# Reading an interface: substitutions in a minibinder against a fungal cyclin

The surface covered here is a mostly helical face of a cyclin from the Colletotrichum acutatum species complex; the sequence shown may be one domain of the full protein. Cyclins are best known as the partners that activate cyclin-dependent kinases. The covered patch mixes greasy aromatic side chains with arginines, an aspartate and two exposed loops.

Target sequence: MPDMSRFPDGIREMRPDIVRHLQVAHAMLGLLPETLFLSVNIVDRFCCEQSFCGEAYYKLIGCTALWIASKYIEAKGRVPSLKRLMQFIPEGYYRDERFFIRLEMDILTELK

The binder is a 77-residue minibinder that meets this patch with its second and third helices.

Starting binder sequence: MNKEKLREVSEEIKEENLELVKEGKINFYVIMFGVFKEFEEIKKEVEEEEDEELMELFKELRYDVRHVLFEEYEARQ

On the target, F52 and G54 lie in one loop and G92, Y93 and Y94 in the other, while A56, Y57, R98, F99, R102, L103 and D106 lie on helices. In the starting model, the binder's second helix covers F52, Y57 and F99, and its third helix runs along Y94, R98 and R102. Every structure here is a model's prediction, and every outcome comes from comparing how favourably that model rates the interfaces; nothing was measured.

Each variant is compared with the parent, the best design so far. The first parent is the starting binder.

## F to W at position 33, R to K at position 66, E to D at position 74

Q: In the parent, F33 on the second helix packs against target F52, G54 and Y57. On the third helix, R66 hydrogen-bonds to the backbone of G92 and lies against Y93 and Y94, and E74 forms a salt bridge with R102. Do F to W at position 33, R to K at position 66 and E to D at position 74 together make a better or a worse binder?

A: Neither; the variant is predicted to be comparable, and the parent stays. W33 keeps F52 and G54 but trades Y57 for A56. K66 hydrogen-bonds to the backbone of both G92 and Y93, and D74 pairs with R98 as well as R102. The likely reason is that each substitution preserves the character of the old side chain: aromatic, positive and negative.

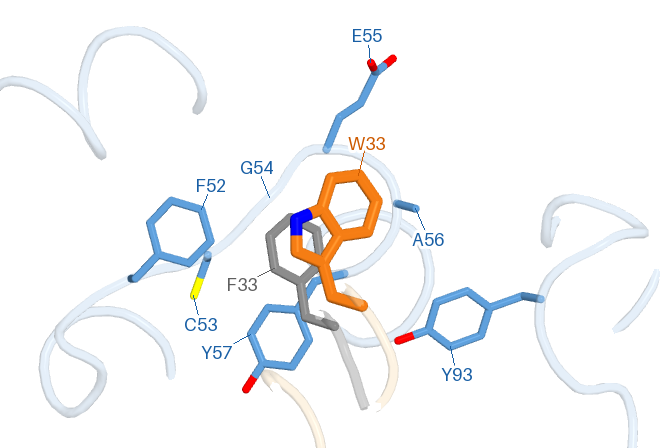
F to W at position 33 of the binder, near target residues F52, G54, A56 and Y57; the old side chain is gray, the new one orange and the target blue. In every panel, a dashed line is a polar contact in that particular model; the text goes by what most predictions agree on, which may be fewer bonds.

## Y to K at position 29, F to L at position 36

Q: Y29, on the second helix, packs on target Y57, F99 and L103 and both touches and hydrogen-bonds to D106. F36, further along that helix, packs on A56, G92 and Y93. Would Y to K at position 29 with F to L at position 36 be a step backward for this binder?

A: Yes, a large one: binding is predicted to worsen greatly, and the parent stays. The model finds no placement it can trust, so there are no new contacts to read. Perhaps a charged lysine suits the greasy neighbours F99 and L103 poorly, though nearby D106 might have welcomed it. The two substitutions cannot be separated.

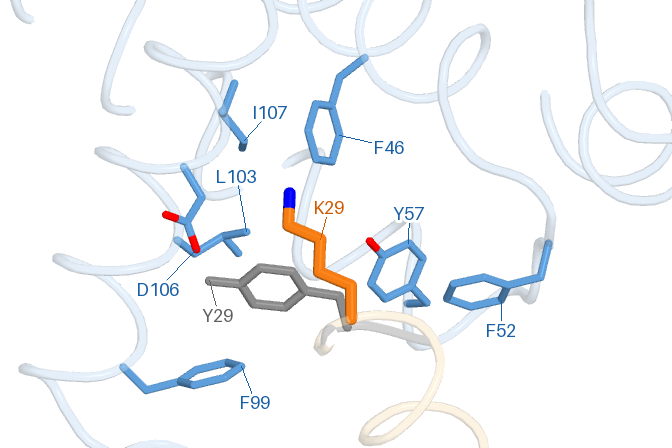
Y to K at position 29, laid onto the earlier design's pose, with target residues Y57, F99, L103 and D106.

## Y to M at position 63, F to Y at position 70, Y to L at position 73

Q: All three positions are on the third helix. Y63 packs on target Y94; F70 packs on Y94, R98, F99 and R102; Y73 packs on R102 and hydrogen-bonds to D106. How is the thermodynamic favourability of binding affected by Y to M at position 63, F to Y at position 70 and Y to L at position 73?

A: It is predicted to go down, and steeply. The parent stays. No dependable pose emerges, so the new side chains cannot be placed. One plausible cost is at position 73, where leucine has no polar group to replace tyrosine's hydrogen bond to D106. Still, the three changes came together, and none can be blamed alone.

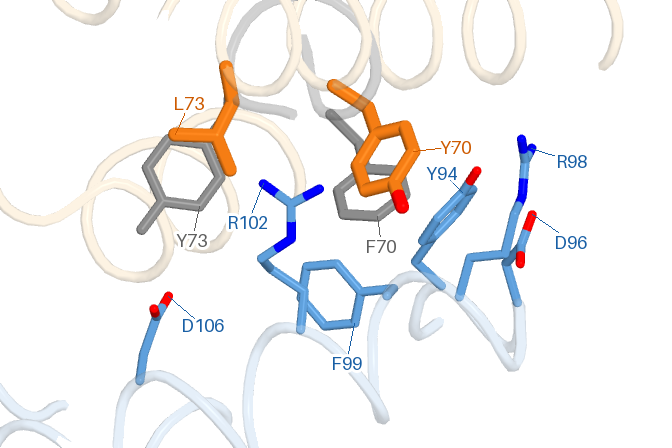
F to Y at position 70 and Y to L at position 73, near target residues Y94, R98, F99, R102 and D106.

## N to H at position 27, Y to V at position 29

Q: N27, in the loop before the second helix, only grazes target Q50. Y29 has the contacts already described, with Y57, F99, L103 and D106. Is binding lost with N to H at position 27 and Y to V at position 29?

A: Yes, binding is predicted to decline sharply, and the parent is kept. The model again gives no reliable arrangement. Valine is greasy enough for F99 and L103 but cannot form a side-chain hydrogen bond to D106, which may be part of the loss. The share due to H27 is unknown.

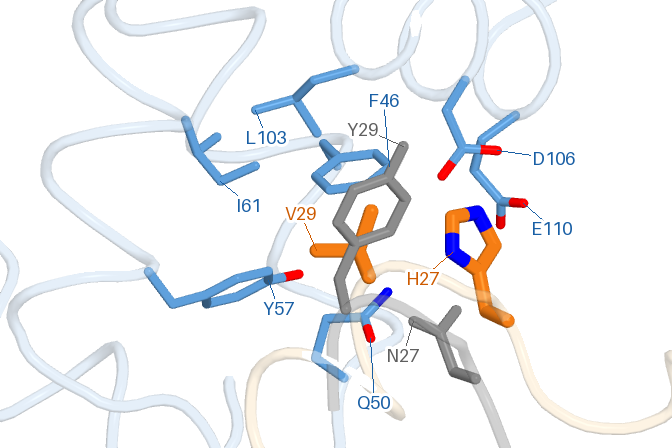
Y to V at position 29 and N to H at position 27, with target residues Q50, Y57, L103 and D106.

## Y to I at position 29, R to K at position 62, F to V at position 70

Q: Y29 again sits over Y57, F99, L103 and D106. On the third helix, R62 packs on target G92, and F70 spans Y94, R98, F99 and R102. Does the variant with Y to I at position 29, R to K at position 62 and F to V at position 70 leave the target bound more firmly than the parent does?

A: No, far less firmly, by the model's prediction, so the parent stands. No pose can be relied on. Isoleucine, like valine, lacks the polar group that reached D106, a likely handicap. V70 also gives up an aromatic ring, so the blame cannot be divided.

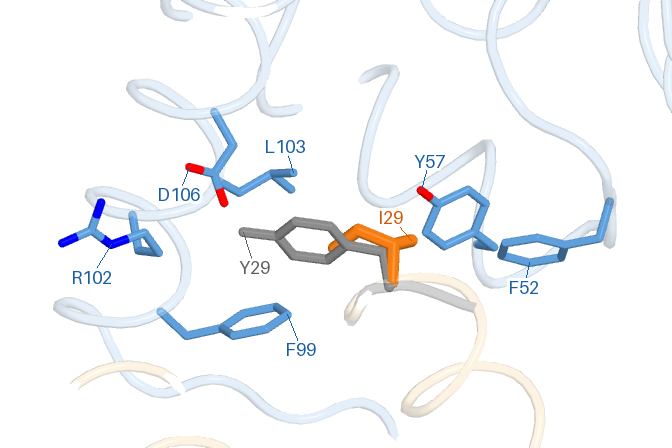
Y to I at position 29, laid onto the earlier design's pose, with target residues Y57, F99, L103 and D106.

## Y to R at position 63, R to K at position 66

Q: Y63 packs on target Y94. One helical turn or so later, R66 hydrogen-bonds to the backbone of G92 and packs on Y93 and Y94. Do Y to R at position 63 and R to K at position 66 turn this into a better or a worse binder?

A: Neither; predicted binding is about the same, and the parent stays. R63 makes no lasting contact with the target, while K66 reaches the backbone of G92 and Y93 and still lies against both tyrosines. Keeping a positive, hydrogen-bonding side chain at 66 probably helps hold this edge in place.

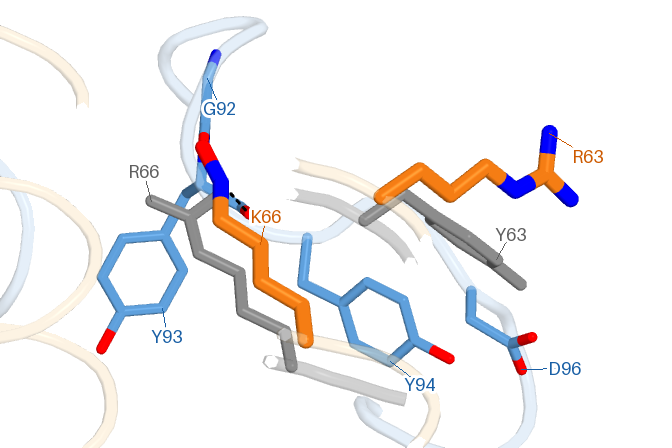
R to K at position 66 and Y to R at position 63, near target residues G92, Y93 and Y94.

## M to F at position 32, F to G at position 33

Q: M32, on the second helix, packs on target Y94. Its neighbour F33 packs on F52, G54 and Y57. Would M to F at position 32 with F to G at position 33 be a step backward?

A: No, a step forward: the variant is predicted to bind better and becomes the parent. F32 now packs on Y57, Y94 and F99. G33 has no side chain to offer, but its backbone hydrogen-bonds to Y57, as does the backbone of Y29. F28 loses its contact with F99. The broader aromatic contact from F32 may outweigh what F33 gave up, although the pair was never split.

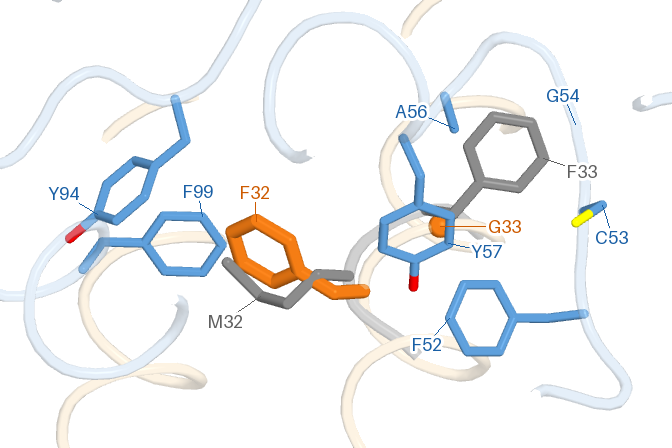
F to G at position 33 and M to F at position 32, near target residues F52, G54, Y57, Y94 and F99.

## V to K at position 30, E to L at position 74

Q: V30, on the second helix, packs on target F52. E74, near the end of the third helix, forms a salt bridge with R102. How do V to K at position 30 and E to L at position 74 affect the thermodynamic favourability of binding?

A: It is predicted to go down, plainly though not drastically, and the parent stays. K30 still packs on F52. L74 lies against R102 without the salt bridge; Q77 gains a hydrogen bond to R102, while the backbone of G33 loses its own to Y57. Losing a negative charge beside an arginine is a likely cost, but K30 may contribute.

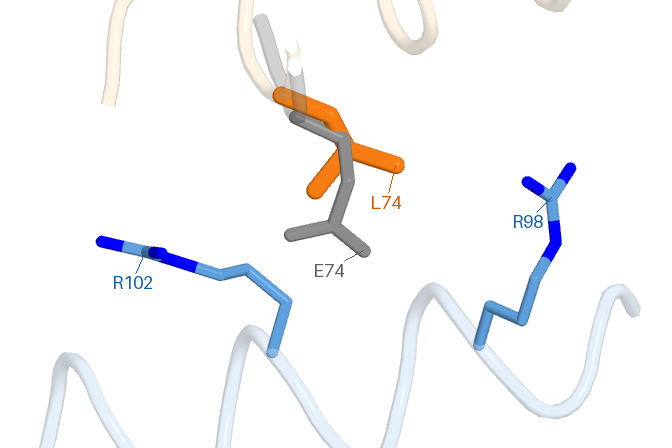
E to L at position 74, near target residues R98 and R102.

## F to I at position 36, F to Y at position 70, E to K at position 74

Q: In the present parent, F36 packs on target A56 and Y93, F70 packs on Y94, R98, F99 and R102, and E74 pairs with R102. Is binding lost with F to I at position 36, F to Y at position 70 and E to K at position 74?

A: Yes, a severe decline is predicted, and the parent is retained. The model cannot settle how the partners meet. K74 would set a positive charge near R102, where a negative one had been, and that repulsion probably hurts. The other two changes may matter just as much.

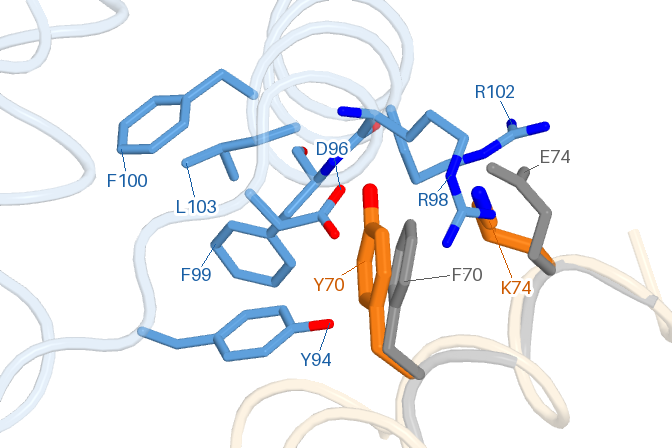
F to Y at position 70 and E to K at position 74, laid onto the earlier design's pose, with target residues Y94, R98, F99 and R102.

## Y to A at position 29, V to K at position 30, G to P at position 33

Q: Y29 now packs on target F52, Y57, F99, L103 and D106, with a side-chain hydrogen bond to D106 and a backbone one to Y57. V30 packs on F52, and the backbone of G33 hydrogen-bonds to Y57. Do Y to A at position 29, V to K at position 30 and G to P at position 33 leave the target bound more firmly?

A: No, much less firmly, according to the prediction; the parent stays. No trustworthy pose is left to inspect. A29 has no polar group for D106, the same shortcoming as valine and isoleucine, and this may explain some of the drop. With three neighbouring changes, the rest stays open.

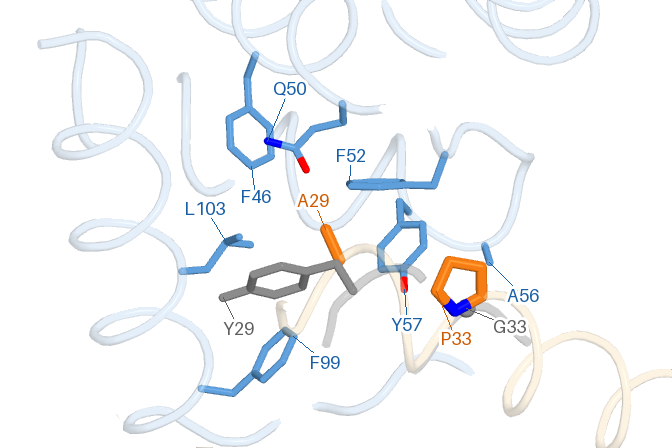
Y to A at position 29 and G to P at position 33, laid onto the earlier design's pose, with target residues F52, Y57, F99 and L103.

## V to M at position 30, Q to Y at position 77

Q: V30 packs on target F52. Q77, in the tail after the third helix, packs on R102. Do V to M at position 30 and Q to Y at position 77 make a better or a worse binder?

A: A much worse one, the model predicts, so the parent stays. Y77 still lies on R102, but M30 has no stable contact. The whole pose shifts, and the backbone hydrogen bonds from Y29 and G33 to Y57 disappear. Those losses fit the result, but the contacts do not show which substitution causes the shift.

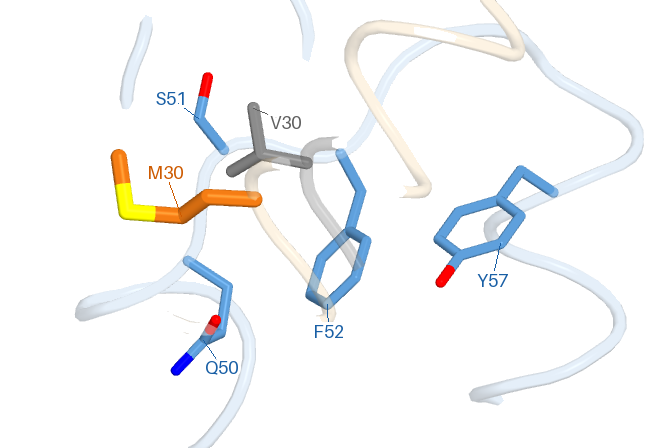
V to M at position 30, near target residues Q50, S51, F52 and Y57.

## Y to S at position 29, E to D at position 40, R to V at position 66

Q: Y29 keeps its wide contacts with F52, Y57, F99, L103 and D106, including both hydrogen bonds. E40, later on the second helix, has no steady contact. R66 hydrogen-bonds to the backbone of G92 and packs on Y94. Would Y to S at position 29, E to D at position 40 and R to V at position 66 be a step backward?

A: No, a large step forward in predicted binding, and this variant becomes the parent. S29 packs on F52 and Y57, its side chain hydrogen-bonds to Y57 and D106, and its backbone also bonds to D106. D40 hydrogen-bonds to the backbone of E55 and A56, and V66 still packs on Y94. The pose shifts: N27 gains a hydrogen bond to D106 and F28 packs on F99 and R102, while F32 leaves Y94, F36 leaves Y93 and G33 loses its bond to Y57. Serine is small yet polar, which may let the helix resettle without giving up D106. The three changes share the credit.

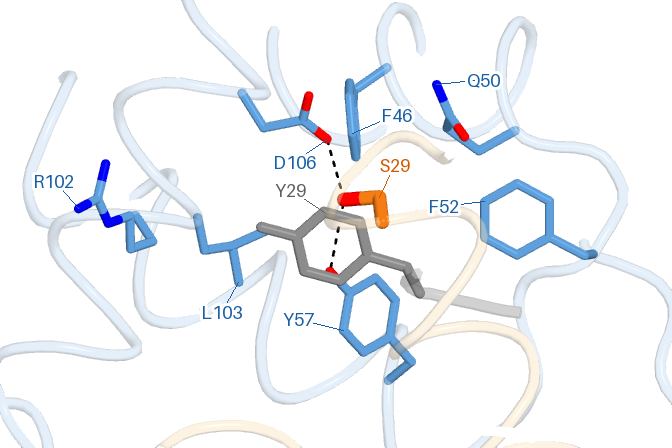
Y to S at position 29, near target residues F52, Y57, L103 and D106.

## F to Y at position 28, F to H at position 32

Q: In the new parent, F28 at the start of the second helix packs on target F99, R102 and L103, and F32 packs on Y57 and F99. How is the thermodynamic favourability of binding affected by F to Y at position 28 and F to H at position 32?

A: It is predicted to go down a long way, and the parent stays. The model offers no pose worth interpreting. Both replacements are aromatic but more polar than phenylalanine, a probable drawback against F99 and L103. Which one does more harm is not resolved.

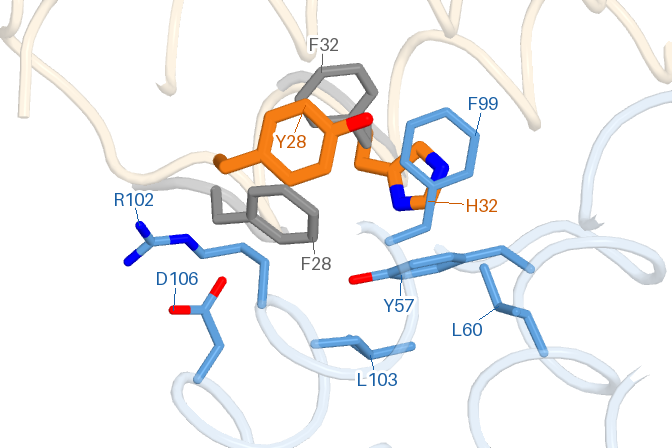
F to Y at position 28 and F to H at position 32, near target residues Y57, F99, R102 and L103.

## F to Q at position 28, Y to W at position 63

Q: F28 packs on F99, R102 and L103, as before. Y63, on the third helix, now packs on both Y93 and Y94. Is binding lost with F to Q at position 28 and Y to W at position 63?

A: Yes, predicted binding falls heavily, and the parent is kept. Q28 hydrogen-bonds to the backbone of F99 and touches R102, but no longer packs on L103. W63 keeps only Y94. Elsewhere, R62 loses its hydrogen bond to the backbone of G92 and E74 no longer packs on R102. A polar glutamine probably replaces phenylalanine poorly on a greasy spot, though W63 could share the blame.

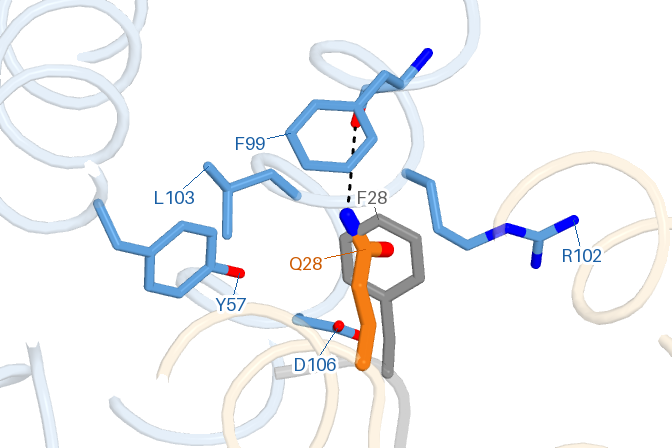
F to Q at position 28, near target residues F99, R102, L103 and D106.

## S to A at position 29, K to A at position 37, Y to E at position 63

Q: S29 packs on F52 and Y57, with side-chain hydrogen bonds to Y57 and D106 and a backbone one to D106. K37, on the same helix, packs on F52, and Y63 packs on Y93 and Y94. Does the variant with S to A at position 29, K to A at position 37 and Y to E at position 63 hold the target more firmly than the parent?

A: No, far less firmly, as predicted, and the parent stays. A29 is left with glancing contacts, and so is E63; A37 still packs on F52. N27 loses its hydrogen bond to D106 and E74 its packing on R102, despite new contacts from D40 to G54 and from Y73 to R102. Removing serine's hydroxyl is a likely cause, but not an isolated one.

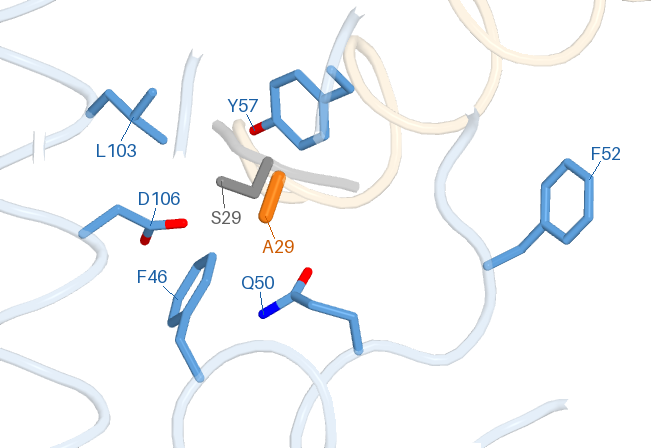
S to A at position 29, near target residues F46, Q50, F52, Y57 and D106.

## G to L at position 34, R to E at position 62, F to I at position 70

Q: G34, on the second helix, just brushes target F52. On the third helix, R62 hydrogen-bonds to the backbone of G92 and packs on Y93, while F70 packs on Y94, R98, F99 and R102. Do G to L at position 34, R to E at position 62 and F to I at position 70 make this a better or a worse binder?

A: A far worse binder, by prediction, and the parent stays. L34 gains packing on F52, but E62 only skims G92 and Y93, and I70 keeps Y94 and F99 while losing both arginines. S29 swaps its side-chain bond to Y57 for a backbone one, F36 reaches F99, and N27 loses D106. Replacing the aromatic ring at 70 probably costs contact, but the three effects are entangled.

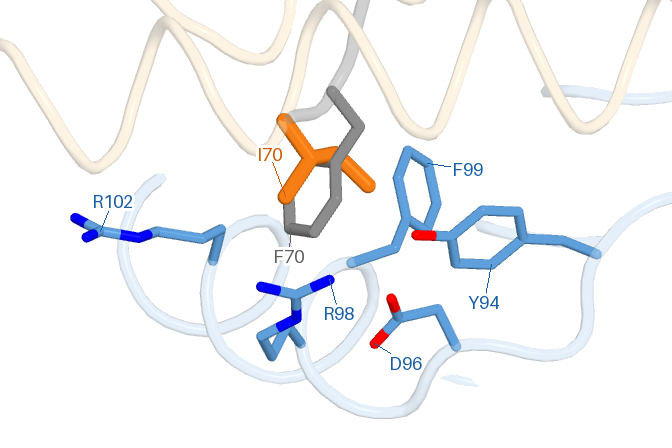
F to I at position 70, near target residues Y94, R98, F99 and R102.

## The best design

The best design overall is the variant that brought in S29, D40 and V66, built on the earlier F32 and G33. It is predicted to bind far better than the starting binder, with a well-defined modelled interface.

Best binder sequence: MNKEKLREVSEEIKEENLELVKEGKINFSVIFGGVFKEFDEIKKEVEEEEDEELMELFKELRYDVVHVLFEEYEARQ

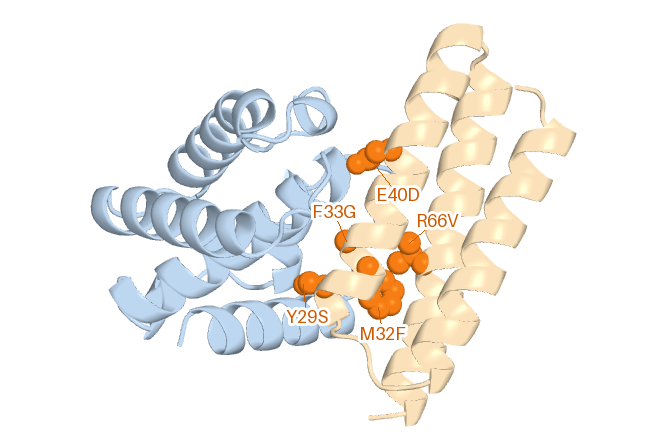
The whole complex, with the target in pale blue, the binder in pale orange and the side chains that differ from the start as orange spheres.

## What this target wants from a binder

The predictions favor a greasy, aromatic core facing Y57, F99 and L103. Phenylalanine at 28 and 32 fills that role, and the more polar replacements tried there came with large losses. F70 looks equally important: tyrosine, valine and isoleucine all accompanied steep declines, though never alone. F36 seems to prefer staying aromatic, on similarly shared evidence.

Position 29 appears to want a small, uncharged side chain that can hydrogen-bond to D106. Tyrosine serves and serine features in the best design, whereas valine, isoleucine, alanine and lysine all came with large drops.

Near R98 and R102, the predictions favor negative charge. E71 pairs with R98 throughout the best model, and position 74 tolerates aspartate but not, it seems, leucine or lysine. By the G92 to Y94 loop, R62 is best left positive, while 66 accepts arginine, lysine or, in the best design, valine. Position 63 is less clear: arginine cost nothing in one pairing, but other changes there came with losses.

Things to avoid, then, are polar swaps in the aromatic core, positive charge facing the arginines, and loss of the hydrogen bond to D106. Most of these lessons rest on combined substitutions, so single changes would be the fairest next test.